Student: What surface of the target does this binder cover?

Tutor: A helical face of the flagellar basal body rod protein FlgB from Desulfallaceae, where hydrophobic side chains lie among polar and charged ones. The structures and binding effects we discuss are model predictions, so experiments might show something different.

Student: Here is the target sequence: MSILNDTLSIILTKQLDTCTLRQRVIANNIANFNTPGFKKSEVSFQQQLKKALDDSHVKQNNNLAELTPKIVQVKNTAMKADGNNVDIDQEMVNLATNTLLYRLATRVKSDKGNILSYVIKGGS

And here is the starting 65-residue minibinder: MSRRERRRARRLLLELAAKRGLADFVADLFDEVERDVDRIAKRDPESAREAYEMAVTIILAALEV

Backbone model:
């Protein structure tokens, strides 16, 4: 019980922190859509989470506690004439995606007690 | 994820959820995810495919632990 609750709580906290960070990064990209030479950044996390879940069947809490989102500057996409690579339409799509992930993680977190209750009862 | 891959992932995760007594909860999660992904897909189908995969990863994490 405690290990299951702690592990899920770690994952959800990391996902929510990532979504908060990603919202700030997206806002910064949008604020700089006219800044000559600006290179947008992205936040990488979901691949790291998937990898940690694949690897952590033996040492889950240690591996999961080390997860951290990474801010990565993007330099290899299409650029405007001034060297700026921000695409507002794409940033709005990224924002919608981030909002989806935030709501999903929040919903799982808010129902955490109900999830544990179902598991203990055997789900019938 | 392609449409075929999304249907397979949803089916597998619902089967796993059923074993844990969480089928209704996970089905509700997928219904909400698919509505949001459909809105994204109207603008950018590739981003919608990526968003679905990210959502599946979160749901899988919730079921594996």
């Amino acid at each position: 019980m405690s290990i299951l609750n702690d592990t899920l709580s770690i994952i959800l906290t990391k996902q929510l922190d990532t979504c908060t960070l990603r919202q700030r990064v997206i806002a910064n990209n949008i604020a700089n859509f006219n800044t000559p030479g600006f290179k947008k950044s992205e936040v990488s996390f979901q691949q790291q989470l998937k990898k940690a879940l694949d690897d952590s069947h033996v040492k889950q809490n240690n591996n999961l506690a080390e997860l951290t989102p990474k801010i990565v500057q993007v330099k290899n996409t299409a650029m405007k004439a001034d060297g700026n690579n921000v695409d507002i339409d794409q940033e709005m799509v990224n924002l919608a995606t981030n909002t989806l992930l935030y709501r999903l993680a929040t919903r799982v977190k808010s129902d955490k007690g109900n999830i544990l209750s179902y598991v203990i009862k055997g789900g019938s | 994820m392609s449409r075929r891959e999304r249907r397979r992932a949803r089916r597998l995760l619902l089967e796993l959820a059923a074993k844990r007594g969480l089928a209704d909860f996970v089905a509700d999660l997928f219904d909400e995810v698919e509505r949001d992904v459909d809105r994204i897909a109207k603008r950018d189908p590739e981003s919608a495919r990526e968003a679905y995969e990210m959502a599946v990863t979160i749901i899988l994490a919730a079921l594996e632990v």

For the first step, what do Gly21Gln and Arg43His do to the strength of the complex?

Tutor: They are predicted to weaken it greatly. In a binder loop, Gln21 reaches the target's Gly122, where glycine only grazed Tyr118. In helix 2, His43 loses arginine's salt bridge to target Asp89 and most of its contact with Val93. Either mutation could be responsible, and the start remains the running best.

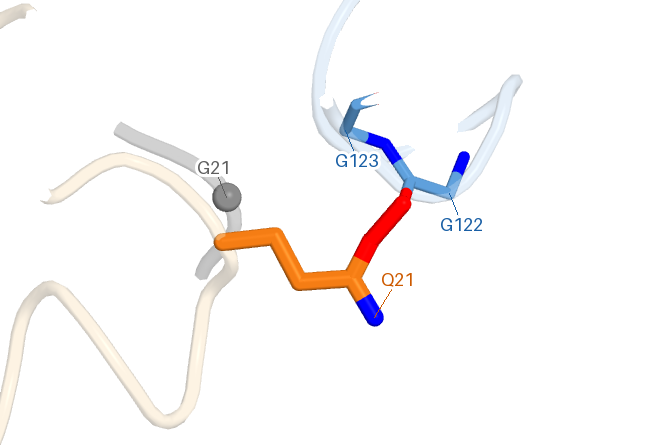
Gly21Gln near target Gly122 and Gly123, with the old side chain gray, the new one orange and target residues blue. The close-ups each come from a single predicted structure, whose polar contacts are dashed; the discussion ignores those that don't recur across predictions.

Student: Quick sanity check on Ile58Asp: gain, loss, or wash?

Tutor: A large predicted loss. The binder's Ile58, in helix 3, rests against target Gln15, Leu101 and Leu104. With aspartate, no reliable binding arrangement emerges, probably because burying a charge among leucines is costly.

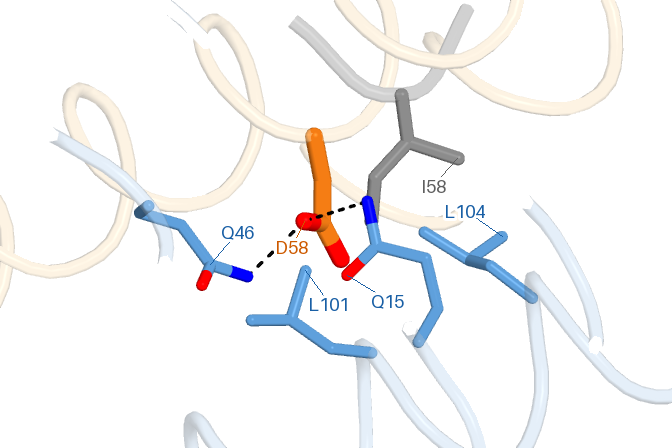
Ile58Asp with target Gln15, Gln46, Leu101 and Leu104.

Student: How do Val33Phe and Ala51Leu look for binding?

Tutor: Poor; predicted binding deteriorates sharply. In helix 2, Phe33 only skims target Leu104, which valine sat against. In helix 3, Leu51 extends alanine's contact with Thr97 to Leu100 and Leu101. The extra bulk may keep the helices from seating, though neither mutation is isolated.

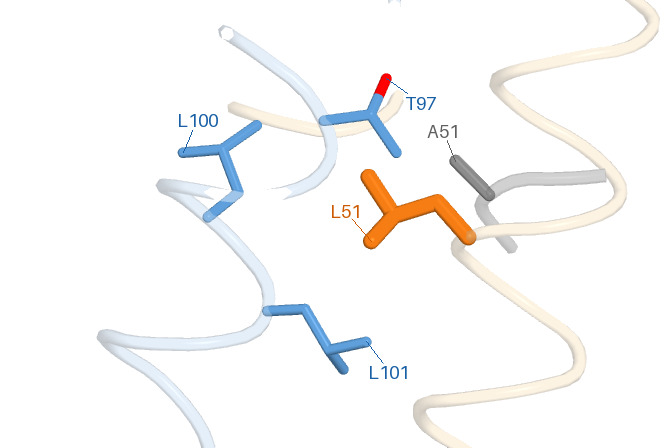
Ala51Leu with target Thr97, Leu100 and Leu101.

Student: Is this binder improved by Glu32Gln, Val33Ala and Val65Ala?

Tutor: It appears not; modelled binding worsens. In helix 2, Gln32 trades salt bridges with target Arg103 and Arg107 for a hydrogen bond to Arg107, and Ala33 loses Leu104. At the binder's tail, Ala65 keeps Leu8 but loses Leu4. Each could contribute.

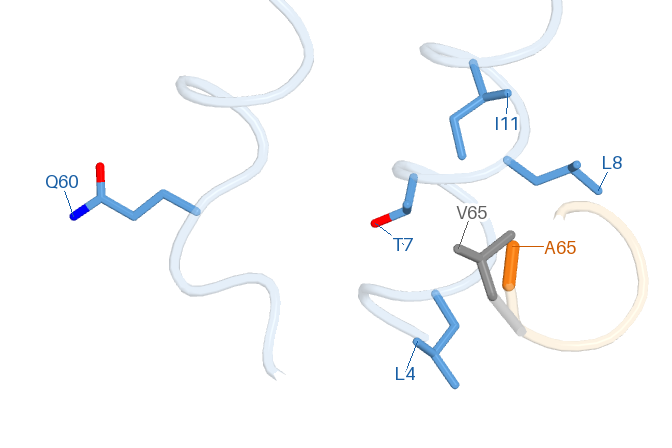
Val65Ala with target Leu4, Thr7, Leu8 and Ile11.

Student: In terms of binding, is Phe25Arg an improvement or a regression over the running best?

Tutor: A predicted regression. In helix 2, phenylalanine lies against target Val108, Asp111 and Ile115. Arginine pairs with Asp111 but gives up the hydrophobic contacts, and the binder's Asp28 loses its salt bridge to Arg107. The new charge pair apparently cannot repay those losses.

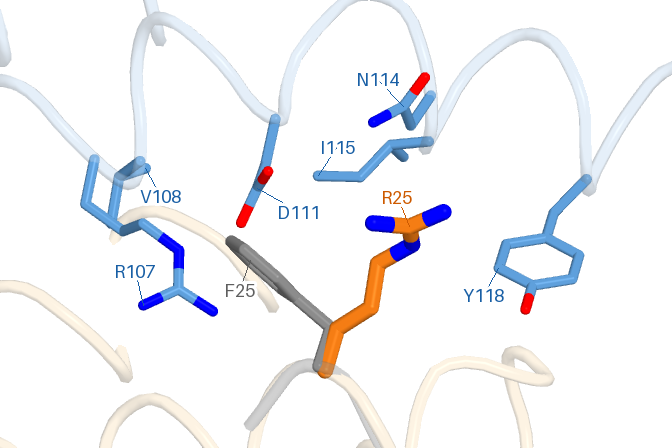
Phe25Arg with target Arg107, Val108, Asp111 and Ile115.

Student: Would ordering Val37Phe give me a better binder than I have now?

Tutor: No, a much worse one is expected. Both residues at this helix 2 position hardly reach target Leu100. However, the binder's Ile40 loses Thr97 and its Ile58 loses Leu101, suggesting that the ring disturbs the surrounding fit.

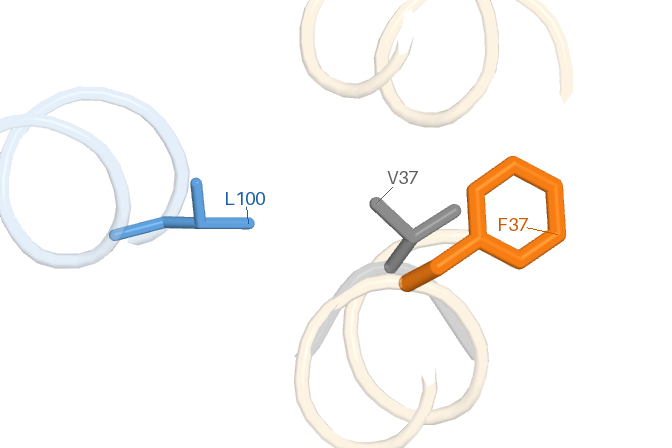
Val37Phe with target Leu100.

Student: What does Val65Leu do to the strength of the complex?

Tutor: It strengthens it in the prediction, so this becomes the running best. The binder's terminal residue moves from target Leu4 and Leu8 to Thr7 and Leu8. The longer hydrophobic side chain may fit this patch better, even though the binder's Ile58 loses Leu101.

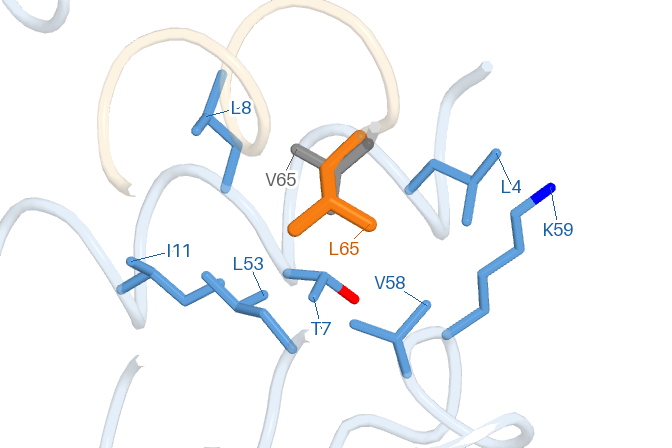
Val65Leu with target Leu4, Thr7, Leu8 and Ile11.

Student: Leu22Tyr, Val33Thr and Met54Phe: gain, loss, or wash?

Tutor: A computed loss. In helix 2, Tyr22 adds target Tyr118 to its Ile115 contact, while Thr33 loosens from Leu104. In helix 3, Phe54 keeps Leu101 and exchanges Gln46 for Gln15, Leu49 and Leu104. The Asp28 salt bridge to target Arg107 also disappears, so broader packing may come at a price elsewhere.

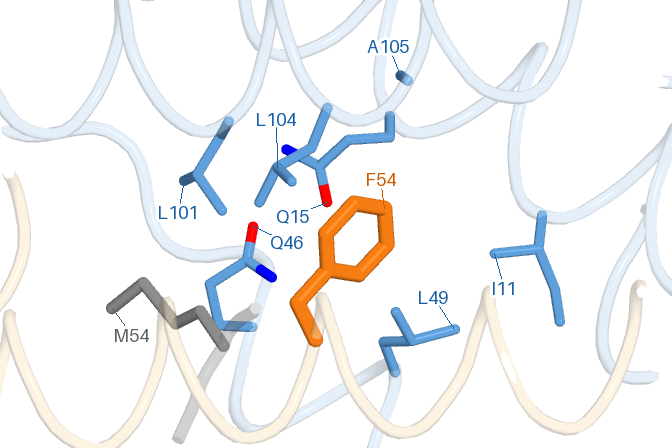
Met54Phe with target Gln15, Gln46, Leu49, Leu101 and Leu104.

Student: How do Ile40Tyr, Glu53Tyr and Ala55Val look?

Tutor: Very poor for predicted binding, with no dependable placement on the target. Ile40 in helix 2 had rested on target Ala96 and Thr97. In helix 3, Glu53 had paired with Lys50, and Ala55 had brushed Leu100, Leu101 and Leu104. All the replacements are larger, so crowding is plausible, as is the cost of the lost salt bridge.

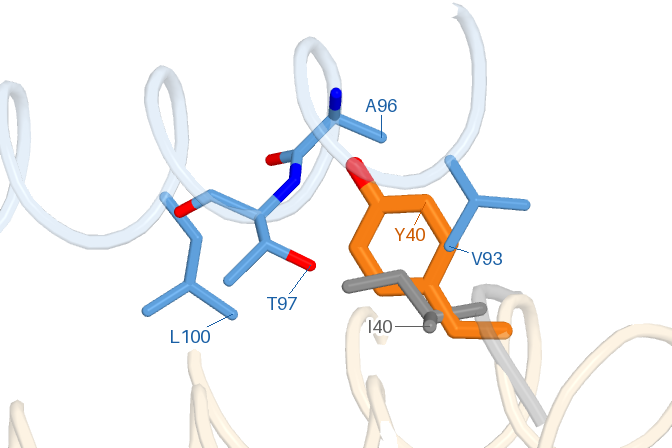
Ile40Tyr laid onto the earlier design's pose, with target Val93, Ala96, Thr97 and Leu100.

Student: Is the binder improved by Phe25Tyr and Leu60Tyr?

Tutor: It appears so in the model, and both carry forward. Tyr25 loses target Ile115 but keeps a ring against Asp111 and adds a hydrogen bond to it. In helix 3, Tyr60 reaches Leu53, where leucine made no lasting contact. Either or both may supply the gain.

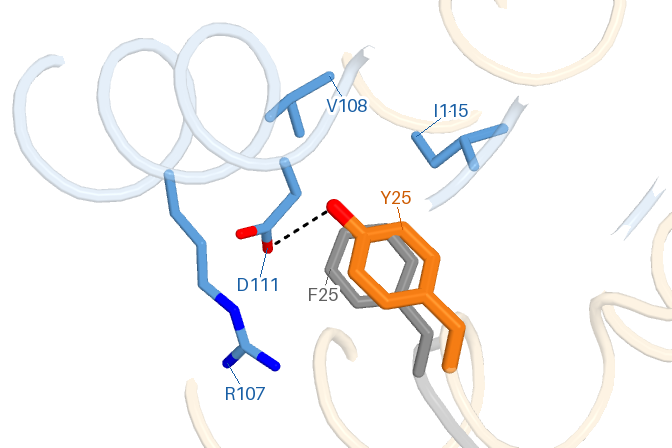
Phe25Tyr with target Arg107, Val108, Asp111 and Ile115.

Student: Are Val33Tyr, Tyr60Arg and Glu64Gln an improvement or a regression?

Tutor: Neither; predicted binding is on par, and the running best stays. Tyr33 adds target Leu100 to Leu104, Arg60 lets go of Leu53, and Gln64, late in helix 3, loses the salt bridge to Lys59. Opposing effects could be cancelling.

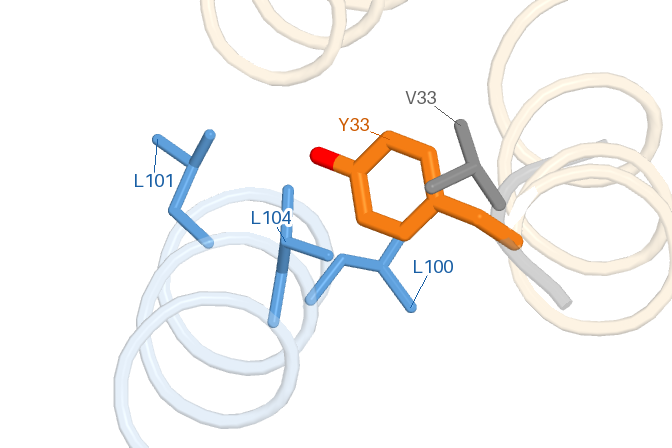
Val33Tyr with target Leu100, Leu101 and Leu104.

Student: Would ordering Asp28Ser, Ile40Leu and Leu65Met give me a better binder?

Tutor: No, the prediction is a worse one. In helix 2, Ser28 reduces the salt bridge with target Arg107 to a hydrogen bond, and Leu40 keeps Thr97 but loses Ala96. Met65 retains Thr7, Leu8 and Ile11 but loses Leu53, which leucine reaches in the running best. These small losses may add up.

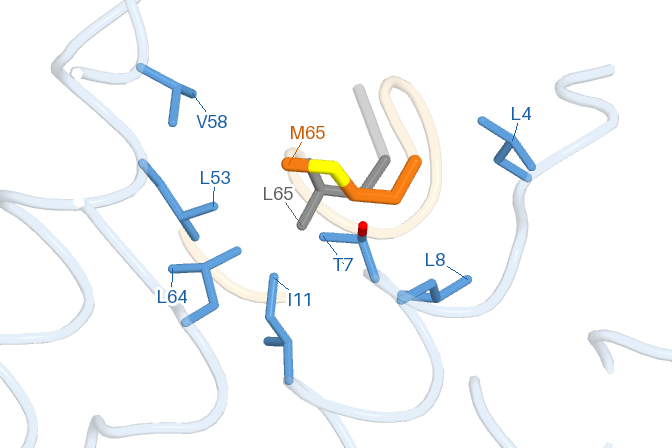
Leu65Met with target Thr7, Leu8, Ile11 and Leu53.

Student: What does Val33Tyr alone do to the strength of the complex?

Tutor: It weakens it greatly in the model. Tyrosine again touches target Leu100 and Leu104, but the binder's Ala51, Thr57 and Ile59 lose Thr97, Lys50 and Leu104 respectively. The ring may displace helix 3. Its earlier companions apparently offset the damage, though the contacts don't show how.

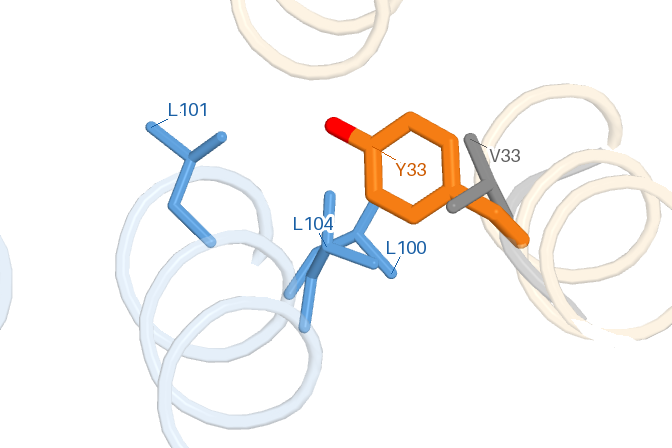
Val33Tyr alone, with target Leu100, Leu101 and Leu104.

Student: Quick check on Glu64Leu: gain, loss, or wash?

Tutor: A predicted wash, so it isn't kept. A salt bridge to target Lys59 gives way to hydrophobic contact with Leu53, perhaps an even trade.

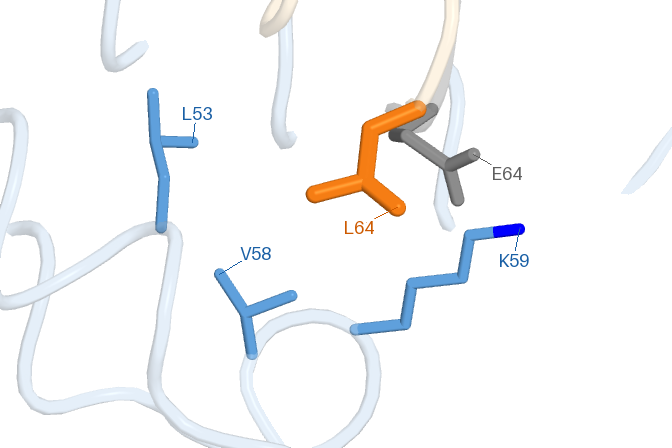
Glu64Leu with target Leu53, Val58 and Lys59.

Student: How does Arg3Lys look for binding?

Tutor: Unremarkable, with computed binding about unchanged. This helix 1 position keeps its positive charge, and neither residue holds a contact with the target. The running best stays.

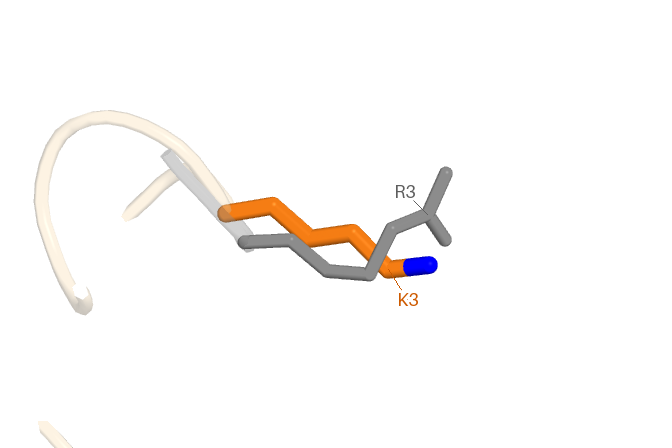
Arg3Lys, with no target residue close enough to draw.

Student: Is the binder improved by Leu29Lys, Ser47Ala and Tyr60Ser?

Tutor: It appears not; predicted binding worsens greatly. In helix 2, position 29 shifts from target Arg107 to Leu104, and the neighboring Asp28 loses its salt bridge, perhaps because lysine adds positive charge near Arg107. In helix 3, Ala47 cannot keep serine's hydrogen bond to Gln90, and Ser60 loses Leu53. The blame can't be divided.

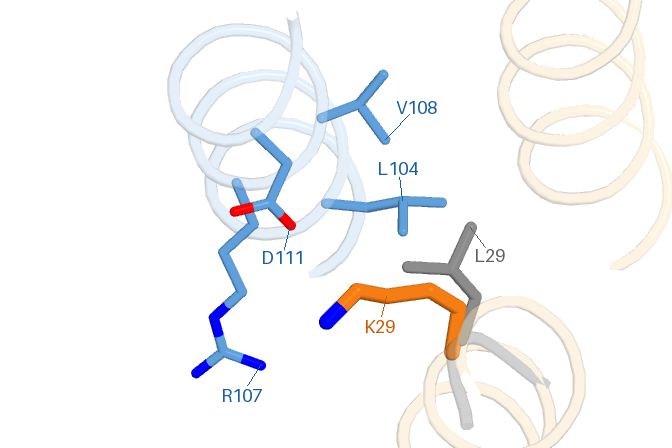
Leu29Lys with target Leu104, Arg107, Val108 and Asp111.

Student: Are Leu22Glu, Met54Asp and Glu64Leu an improvement or a regression over the running best?

Tutor: A predicted improvement, and all are kept. Glu22 exchanges packing against target Ile115, Tyr118 and Val119 for a salt bridge with Lys112. Asp54 touches Gln46 and Leu101, as methionine did. Leu64 lies against Val58 and Lys59, replacing the salt bridge to the latter. Glu64Leu alone was neutral, so the gain probably needs at least one of the others.

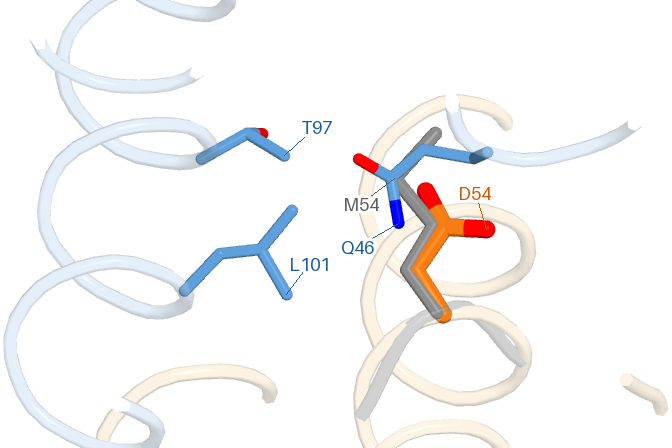
Met54Asp with target Gln46, Thr97 and Leu101.

Student: Which design is best overall?

Tutor: That one, carrying Leu22Glu, Phe25Tyr, Met54Asp, Leu60Tyr, Glu64Leu and Val65Leu. It is predicted to bind far better than the start, with a confidently modelled interface. Its sequence is: MSRRERRRARRLLLELAAKRGEADYVADLFDEVERDVDRIAKRDPESAREAYEDAVTIIYAALLL

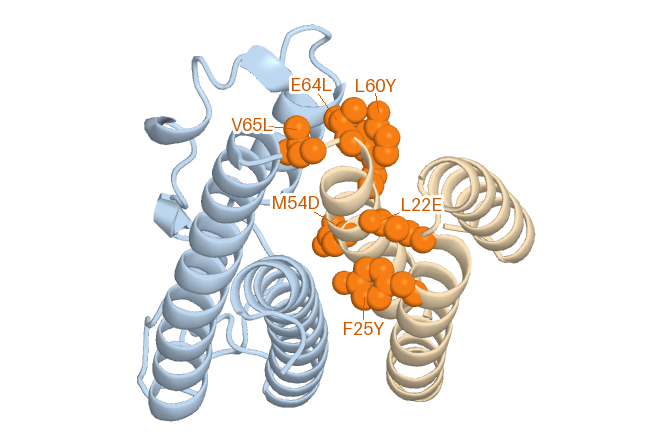
The final complex, with the target pale blue, the binder pale orange and side chains that differ from the start as orange spheres.

Student: So what does this target want from a binder?

Tutor: The predictions favor a close hydrophobic fit in the middle, with the binder's Val33, Ile58 and Ile59 against target Leu104, and Ile40 against Ala96 and Thr97. At the binder's tail, they favor leucine at 65 for the patch around target Thr7, Leu8 and Ile11, with Tyr60 on Leu53 nearby.

Along helix 2, the best design offers acidic Glu22, Asp28, Glu32 and Asp36 to target Lys112, Arg107 and Arg103. Its Tyr25 hydrogen bonds to target Asp111, and Ser47 in helix 3 to Gln90. Evidence for these comes from combined mutations or contacts alone, so their individual worth is uncertain.

The predictions argue against aromatic bulk at binder positions 33 and 37, arginine at 25 and aspartate at 58, although aspartate is accommodated at 54. They favor side chains that complement their own patch of the target while leaving neighboring contacts in place.